# Mutating a minibinder against a Nocardioides DUF6318 family protein

Target, a DUF6318 family protein from Nocardioides: MTRTPGPLRLLLAAACAALALTGCSEDDPAPKIDPGDSSSAAATPTPTSTAPVEPTLPAEAEGTDAAAAKAFVEFYWEMADYAQATGDAQGLQRLGADTCEPCRTAVAFVEEAYRDEGQVRGGETTLSAINSAELQTRTGTATQVKLKVTSTDQVVDYPGNRPDDRYPGGTVRASFVVTRDSGQWLVSYWEVS

Starting binder, the first template: MERKLSDEEYERLERLLEKYREEGMNPPTYLYAKFIIEQIAENDIDIDEAERILEEELKRLMR

In silico complex, binder last:
């Protein structure tokens, strides 16, 4: 067991993370360029292309029961996909409780990649085998949601001569703890097992 | 708590993570491993022991 729980680390080594991500290569595919226009595809349904749409909380996640907790965890991963595709992690950040350090680390990954002018591509997730259970906590009851997360291959593509960072897709088991706070769901913790 | 490991010690942990990432690490596992490094780095711990703990966790995650 790691003897880790020294909570609270805003100094997560921003310097070190920056070091790991320096040397960016930005390739903006955005090419909006559509010369020819375009593909016009204007009717195009490529929400992940140049302008993904931020997801909104589905009605199924508005309740307070286990089904809503599961729907919220699905929504959290959709928001994570959006944050990675756009660099806008504000929505993802709002879904995590202030005490959720793994949530903050996920936000920091996106912010650091885009600060270094990287572009995150791929890494899209599909969830399965979603089960829930109640947990007792000091402040009441929380809901644990266990699931499998399958992701596609992901690349962080940097400008210049910086090599890409590559993450092959795969399936892992994860466990989330979610709570209700002031009428909304928040992720309090998550881990990969 | 604040990070207690020095910059050089923290970089050793990051290099170990990078070695495992290069062997093939999926996105959620990588994010979780970054969190593990932050947790380790917040403790007053000998760097050799920190590396052993991190490597043991990475091997578990990659299994």
């Amino acid at each position: 067991m790691t003897r880790t729980p020294g909570p609270l680390r805003l100094l997560l080594a921003a310097a070190c993370a920056a070091l790991a991500l320096t040397g960016c290569s930005e390739d903006d595919p955005a090419p909006k360029i559509d010369p020819g226009d375009s593909s016009s595809a204007a009717a195009t349904p490529t929400p992940t292309s140049t302008a993904p749409v931020e997801p909104t909380l589905p009605a199924e996640a508005e309740g307070t029961d286990a089904a809503a907790a599961k729907a919220f965890v699905e929504f959290y991963w959709e928001m994570a996909d959006y944050a990675q595709a756009t660099g806008d992690a504000q929505g993802l950040q709002r879904l995590g409780a202030d005490t959720c350090e793994p949530c903050r680390t996920a936000v920091a990954f996106v912010e650091e990649a885009y600060r270094d002018e990287g572009q995150v591509r791929g890494g899209e997730t599909t969830l399965s085998a979603i089960n829930s259970a109640e947990l007792q906590t000091r402040t009441g009851t929380a809901t644990q949601v266990k699931l499998k997360v399958t992701s596609t291959d992901q690349v962080v593509d940097y400008p210049g001569n910086r090599p890409d960072d590559r993450y092959p897709g795969g399936t892992v088991r994860a466990s989330f703890v979610v709570t209700r706070d002031s009428g909304q769901w928040l992720v309090s913790y998550w881990e990969v097992s | 708590m604040e990070r207690k490991l020095s910059d050089e010690e923290y970089e050793r942990l990051e290099r170990l993570l990078e070695k495992y990432r290069e062997e093939g690490m999926n996105p959620p596992t990588y994010l979780y491993a970054k969190f593990i490094i932050e947790q380790i780095a917040e403790n007053d711990i000998d760097i050799d022991e920190a590396e052993r703990i991190l490597e043991e966790e990475l091997k578990r995650l990659m299994r």

All structures and changes in binding described here are computed predictions, not measurements.

## Mutant 1

Q: Binder Gln39 grazes target Pro7 and Glu101, while its helix 2 neighbor Ile40 has no stable contact. Are Q39L and I40P predicted to compromise binding?

A: Yes, severely, and no reliable bound arrangement emerges. Proline lacks the backbone NH a helix needs, so I40P is the likelier culprit. The template stays.

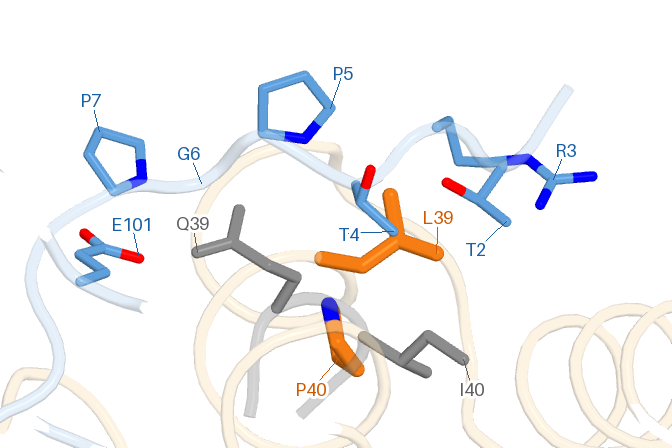
Q39L and I40P on the template's pose near target Pro7 and Glu101, with old side chains gray, new ones orange and target residues blue. Throughout, dashed lines are the polar contacts of just the one model drawn; the text counts only contacts that most of the models share.

## Mutant 2

Q: Binder Phe35 rests on target Glu101, Pro102, Thr105 and Tyr189. Binder Glu42 sits near the like-charged Glu101, and Leu61, in helix 3, touches target Val192. Would F35Y, E42Q and L61Y disrupt modelled binding?

A: Yes, badly. The binder cannot be placed with confidence, leaving no contacts to show which mutation is responsible. All three are dropped.

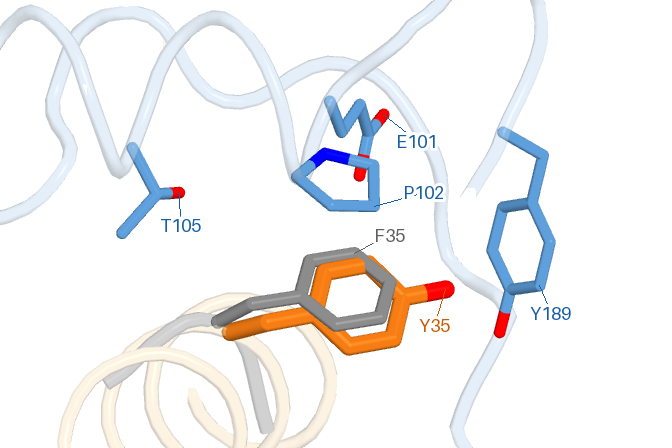
F35Y on the template's pose, beside target Glu101, Pro102, Thr105 and Tyr189.

## Mutant 3

Q: In helix 2, binder Tyr30 lies against target Phe109 and Tyr167, and Leu31 against target Ala106, Phe109 and Trp190. If built, would the Y30F, L31P mutant outbind the template?

A: Probably not; it is predicted to fall far short, with no dependable placement. Proline may both distort the helix and leave a hydrophobic patch uncovered, though Y30F cannot be cleared.

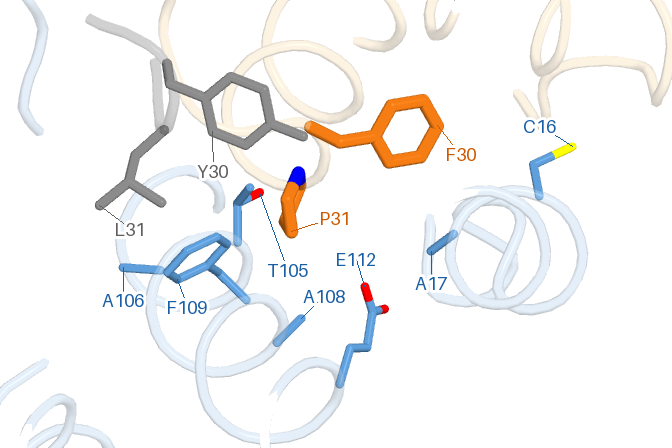
Y30F and L31P on the template's pose, near target Thr105, Ala106 and Phe109.

## Mutant 4

Q: Binder Met25, in a loop, brushes target Tyr167 and Pro168, and Arg60, in helix 3, brushes target Val192 and Ser193. M25W with R60V: keep or toss?

A: Toss; predicted binding is much worse and the complex is uncertain. The faint original contacts do not explain so large a loss.

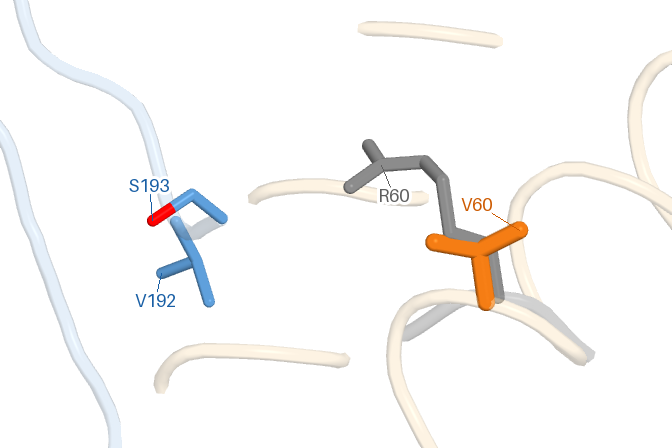
R60V on the template's pose, next to target Val192 and Ser193.

## Mutant 5

Q: Binder Arg21, in helix 1, forms a salt bridge with target Asp165, leans on Tyr167 and hydrogen-bonds to the Arg166 backbone. Binder Phe35 occupies its site by target Pro102 and Tyr189. Is predicted binding worse or better with R21M and F35Y?

A: Far worse, with no trustworthy docking. Methionine can make neither of arginine's polar interactions, a plausible cause, although F35Y is also present. The template stands.

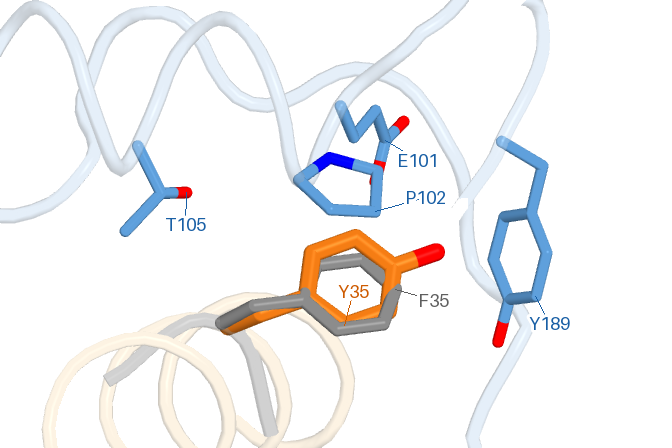
F35Y on the template's pose, among target Glu101, Pro102, Thr105 and Tyr189.

## Mutant 6

Q: Binder Pro27, early in helix 2, touches target Ser151, Gln154 and Tyr167, while Phe35 sits by target Pro102 and Tyr189. What would you expect P27T and F35Y to do to binding?

A: Probably strengthen it, and this mutant becomes the template. The binder shifts, and Thr27 hydrogen-bonds to target Gln154 while contacting Phe109 and Tyr167. Binder Tyr35 keeps its neighbors except target Thr105, and binder Pro28 leaves target Val172. The new hydrogen bond may drive the gain. Tyr35 is evidently tolerable here, which casts suspicion on its partners in mutants 2 and 5.

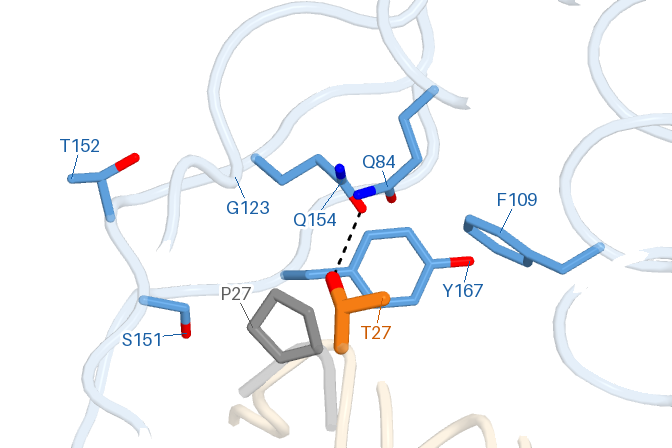
P27T with target Phe109, Ser151, Gln154 and Tyr167.

## Mutant 7

Q: Neither binder Asp46, in a loop, nor Glu56, in helix 3, holds a lasting contact with the target. Do D46E and E56R compromise predicted binding?

A: No, it is about the same. The new side chains also stay unengaged, which likely explains why even a charge reversal matters little. Neither is carried forward.

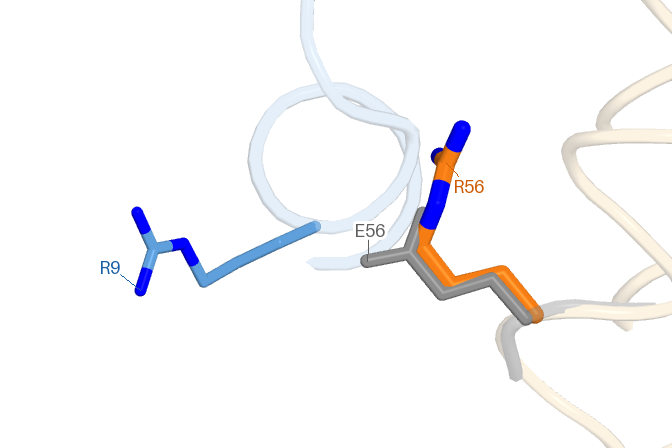
E56R shown with target Arg9.

## Mutant 8

Q: Binder Thr27 hydrogen-bonds to target Gln154 and touches Phe109 and Tyr167; binder Leu31 covers target Ala106, Phe109 and Trp190. Would T27H and L31N disrupt binding in the model?

A: Yes, greatly, and no convincing complex forms. A polar amide probably suits the hydrophobic patch poorly, though His27 may share the blame. The template is unchanged.

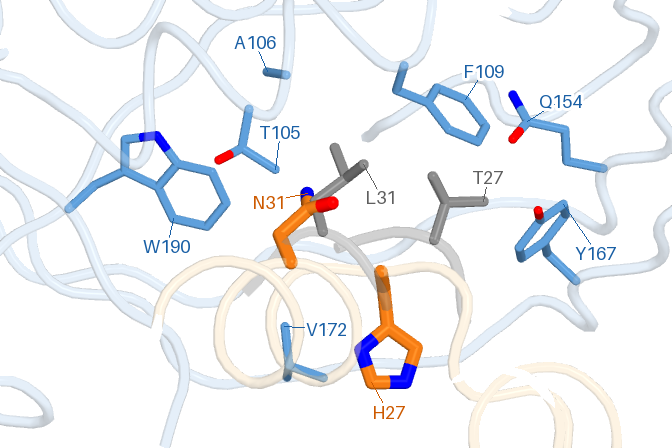
T27H and L31N on the template's pose, near target Phe109, Gln154, Tyr167 and Trp190.

## Mutant 9

Q: Binder Thr27 hydrogen-bonds to target Gln154, and binder Pro28 rests on target Trp77. Would a T27Y, P28I mutant beat the template at binding?

A: Most likely, yes; it is predicted to bind better and takes over as template. The binder repositions, with Tyr27 hydrogen-bonding to target Gln84 and lying against Gln154 and Tyr167. Binder Ile28 reaches target Trp77, Val149, Val172 and Trp190, and binder Asn26 gains hydrogen bonds to target Ser151 and the Pro168 backbone. Fuller hydrophobic packing and new polar anchors plausibly both help.

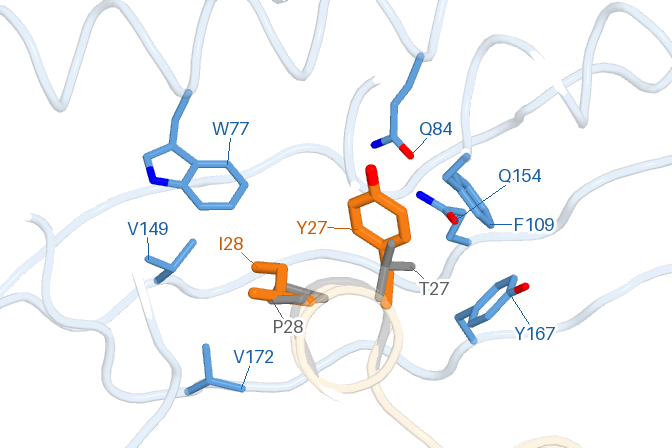
T27Y and P28I with target Trp77, Gln84, Val149, Gln154, Tyr167 and Val172.

## Mutant 10

Q: Binder Tyr27 hydrogen-bonds to target Gln84, Ile28 fills the pocket by target Trp77 and Trp190, and Lys34 touches target Thr105. Y27L, I28F and K34S: keep or toss?

A: Toss; modelled binding drops sharply. Leu27 touches target Phe109 and Tyr167 but cannot bond to Gln84. Phe28 trades target Trp190 for Thr125, and Ser34 hardly reaches Thr105. The binder moves, and its Tyr30 loses target Phe109. The missing hydroxyl at 27 and extra bulk at 28 may both contribute.

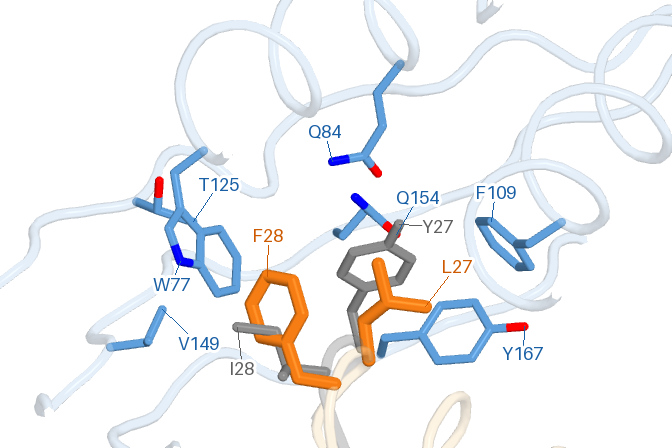
Y27L and I28F with target Trp77, Gln84, Phe109, Thr125 and Tyr167.

## Mutant 11

Q: Binder Leu31 sits on target Ala106, Phe109 and Trp190, and binder Leu61 on target Val192. Is predicted binding worse or better with L31D and L61F?

A: Much worse, so the template stays. Asp31 touches target Thr105 and Ala106 but loses both aromatic rings, whereas Phe61 retains Val192. A short, charged side chain on a hydrophobic patch is the likelier problem.

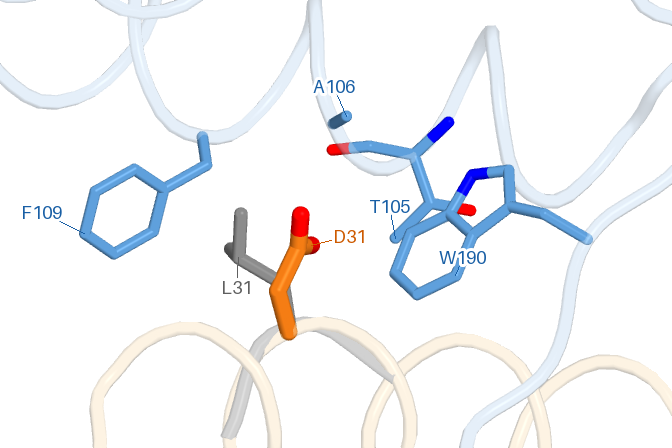
L31D, with the old binder overlaid on the new pose, by target Thr105, Ala106, Phe109 and Trp190.

## Mutant 12

Q: Binder Glu42 lies near target Glu101, another acid, and binder Leu61 meets target Val192. What would you expect E42Q and L61V to do to binding, if anything?

A: Probably nothing, and neither is kept. Gln42 sheds the like charge but only skims Glu101, while Val61 still meets Val192. Elsewhere, binder Tyr35 and Ile36 gain target Leu12, and binder Glu18 leaves target Asp165, but binder Arg60 nears the like-charged target Arg9. These changes may cancel out.

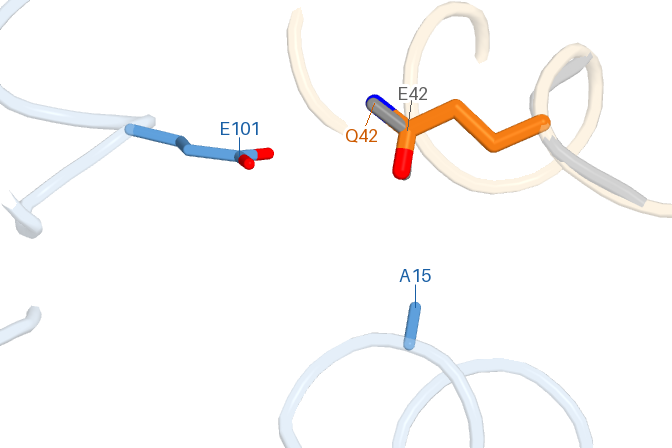
E42Q, with the old binder overlaid on the new pose, near target Ala15 and Glu101.

## Mutant 13

Q: Binder Tyr27 bonds to target Gln84, Leu31 covers target Ala106, Phe109 and Trp190, and Tyr32 rests on target Glu191 and Val192. Are Y27R, L31N and Y32R predicted to compromise binding?

A: Yes, binding is expected to weaken, and the template remains. Arg27 hydrogen-bonds to target Gln84, Gln154 and the Gly123 backbone. Arg32 forms a salt bridge with target Glu191 and hydrogen-bonds to Tyr189 and the Trp190 backbone. Asn31, however, retains only Phe109. The added polar bonds apparently cannot repay the lost hydrophobic packing.

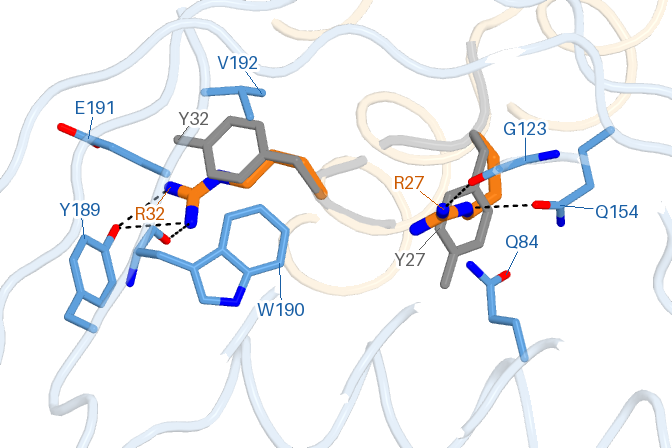
Y27R and Y32R with target Gln84, Gly123, Gln154, Tyr189, Trp190 and Glu191.

## Mutant 14

Q: Binder Glu18, in helix 1, and Glu42 sit near the acidic target residues Asp165 and Glu101, respectively. Binder Leu31 covers target Ala106, Phe109 and Trp190. Would E18K, L31I and E42K disrupt predicted binding?

A: No, they enhance it, giving a new template. Lys42 forms a salt bridge with Glu101, and Lys18 removes a repulsion without making a lasting contact. Ile31 keeps the hydrophobic patch and adds target Thr105. Binder Arg21 swaps its bond to the target Arg166 backbone for one to Tyr167, and binder Tyr27 bonds to the target Gly123 backbone. Charge matching and packing may both help; no mutation can be credited alone.

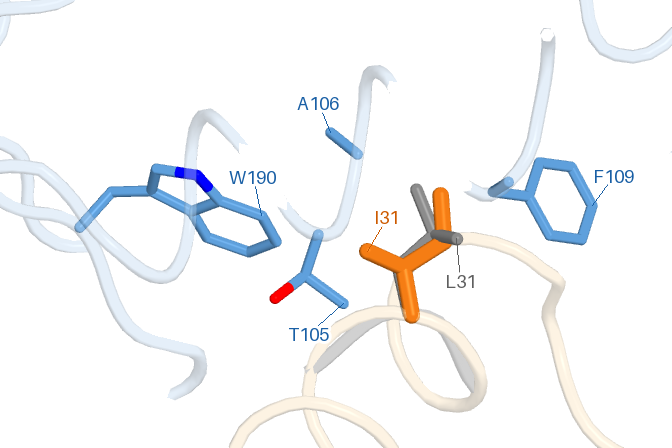
L31I, with the old binder overlaid on the new pose, by target Thr105, Ala106, Phe109 and Trp190.

## Mutant 15

Q: Binder Arg60 hydrogen-bonds to the backbone of target Val192 and Ser193, and binder Leu61 rests on Val192. Would an R60W, L61A mutant outbind the template?

A: Probably not; it is predicted to fall short. Trp60 touches target Arg3 and keeps the Ser193 bond but loses the one to Val192, which Ala61 scarcely reaches. Binder Glu57 gains salt bridges with target Arg3 and Arg9 but leaves Leu8. A looser hold on Val192 may outweigh those gains.

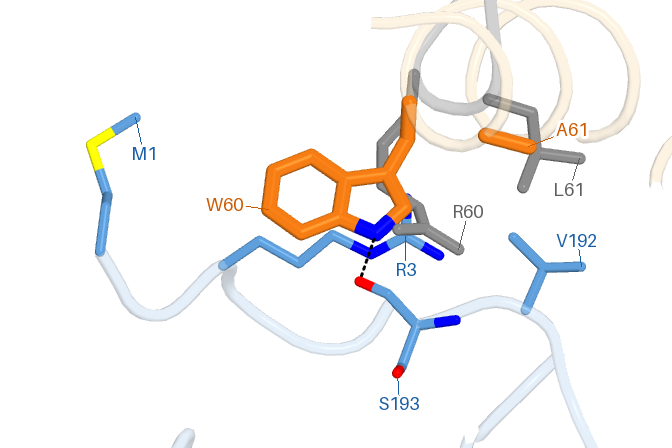
R60W and L61A with target Arg3, Val192 and Ser193.

## What the target wants

The best design is mutant 14, predicted to bind far better than the starting binder. It carries E18K, P27Y, P28I, L31I, F35Y and E42K.

Final binder: MERKLSDEEYERLERLLKKYREEGMNYITYIYAKYIIEQIAKNDIDIDEAERILEEELKRLMR

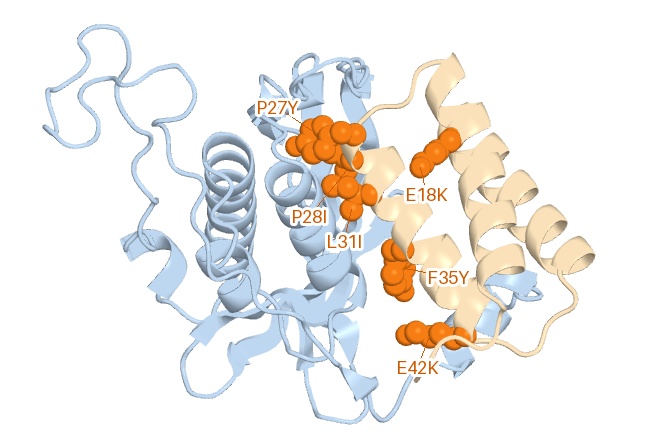
The final complex, with the target pale blue, the binder pale orange and side chains that differ from the start as orange spheres.

Binder helix 2 carries most of the modelled interface. The predictions favor branched hydrophobic side chains at 28 and 31, covering target Trp77, Val149, Val172, Phe109 and Trp190. At 27 they favor tyrosine, which both packs and hydrogen-bonds to target Gln84. Binder tyrosines 30, 32 and 35 extend the packing to target Tyr167, Val192 and Tyr189, respectively.

Around this core, the predictions favor positive charges at binder 21 and 42, facing target Asp165 and Glu101, and no acid at 18. Binder Arg60 and a hydrophobic residue such as leucine at 61 hold the target's C-terminal end.

They argue against proline in mid-helix, polar or charged residues at binder 31, and trading hydrophobic packing for extra polar bonds. Since every mutant combines mutations, these preferences remain inferences.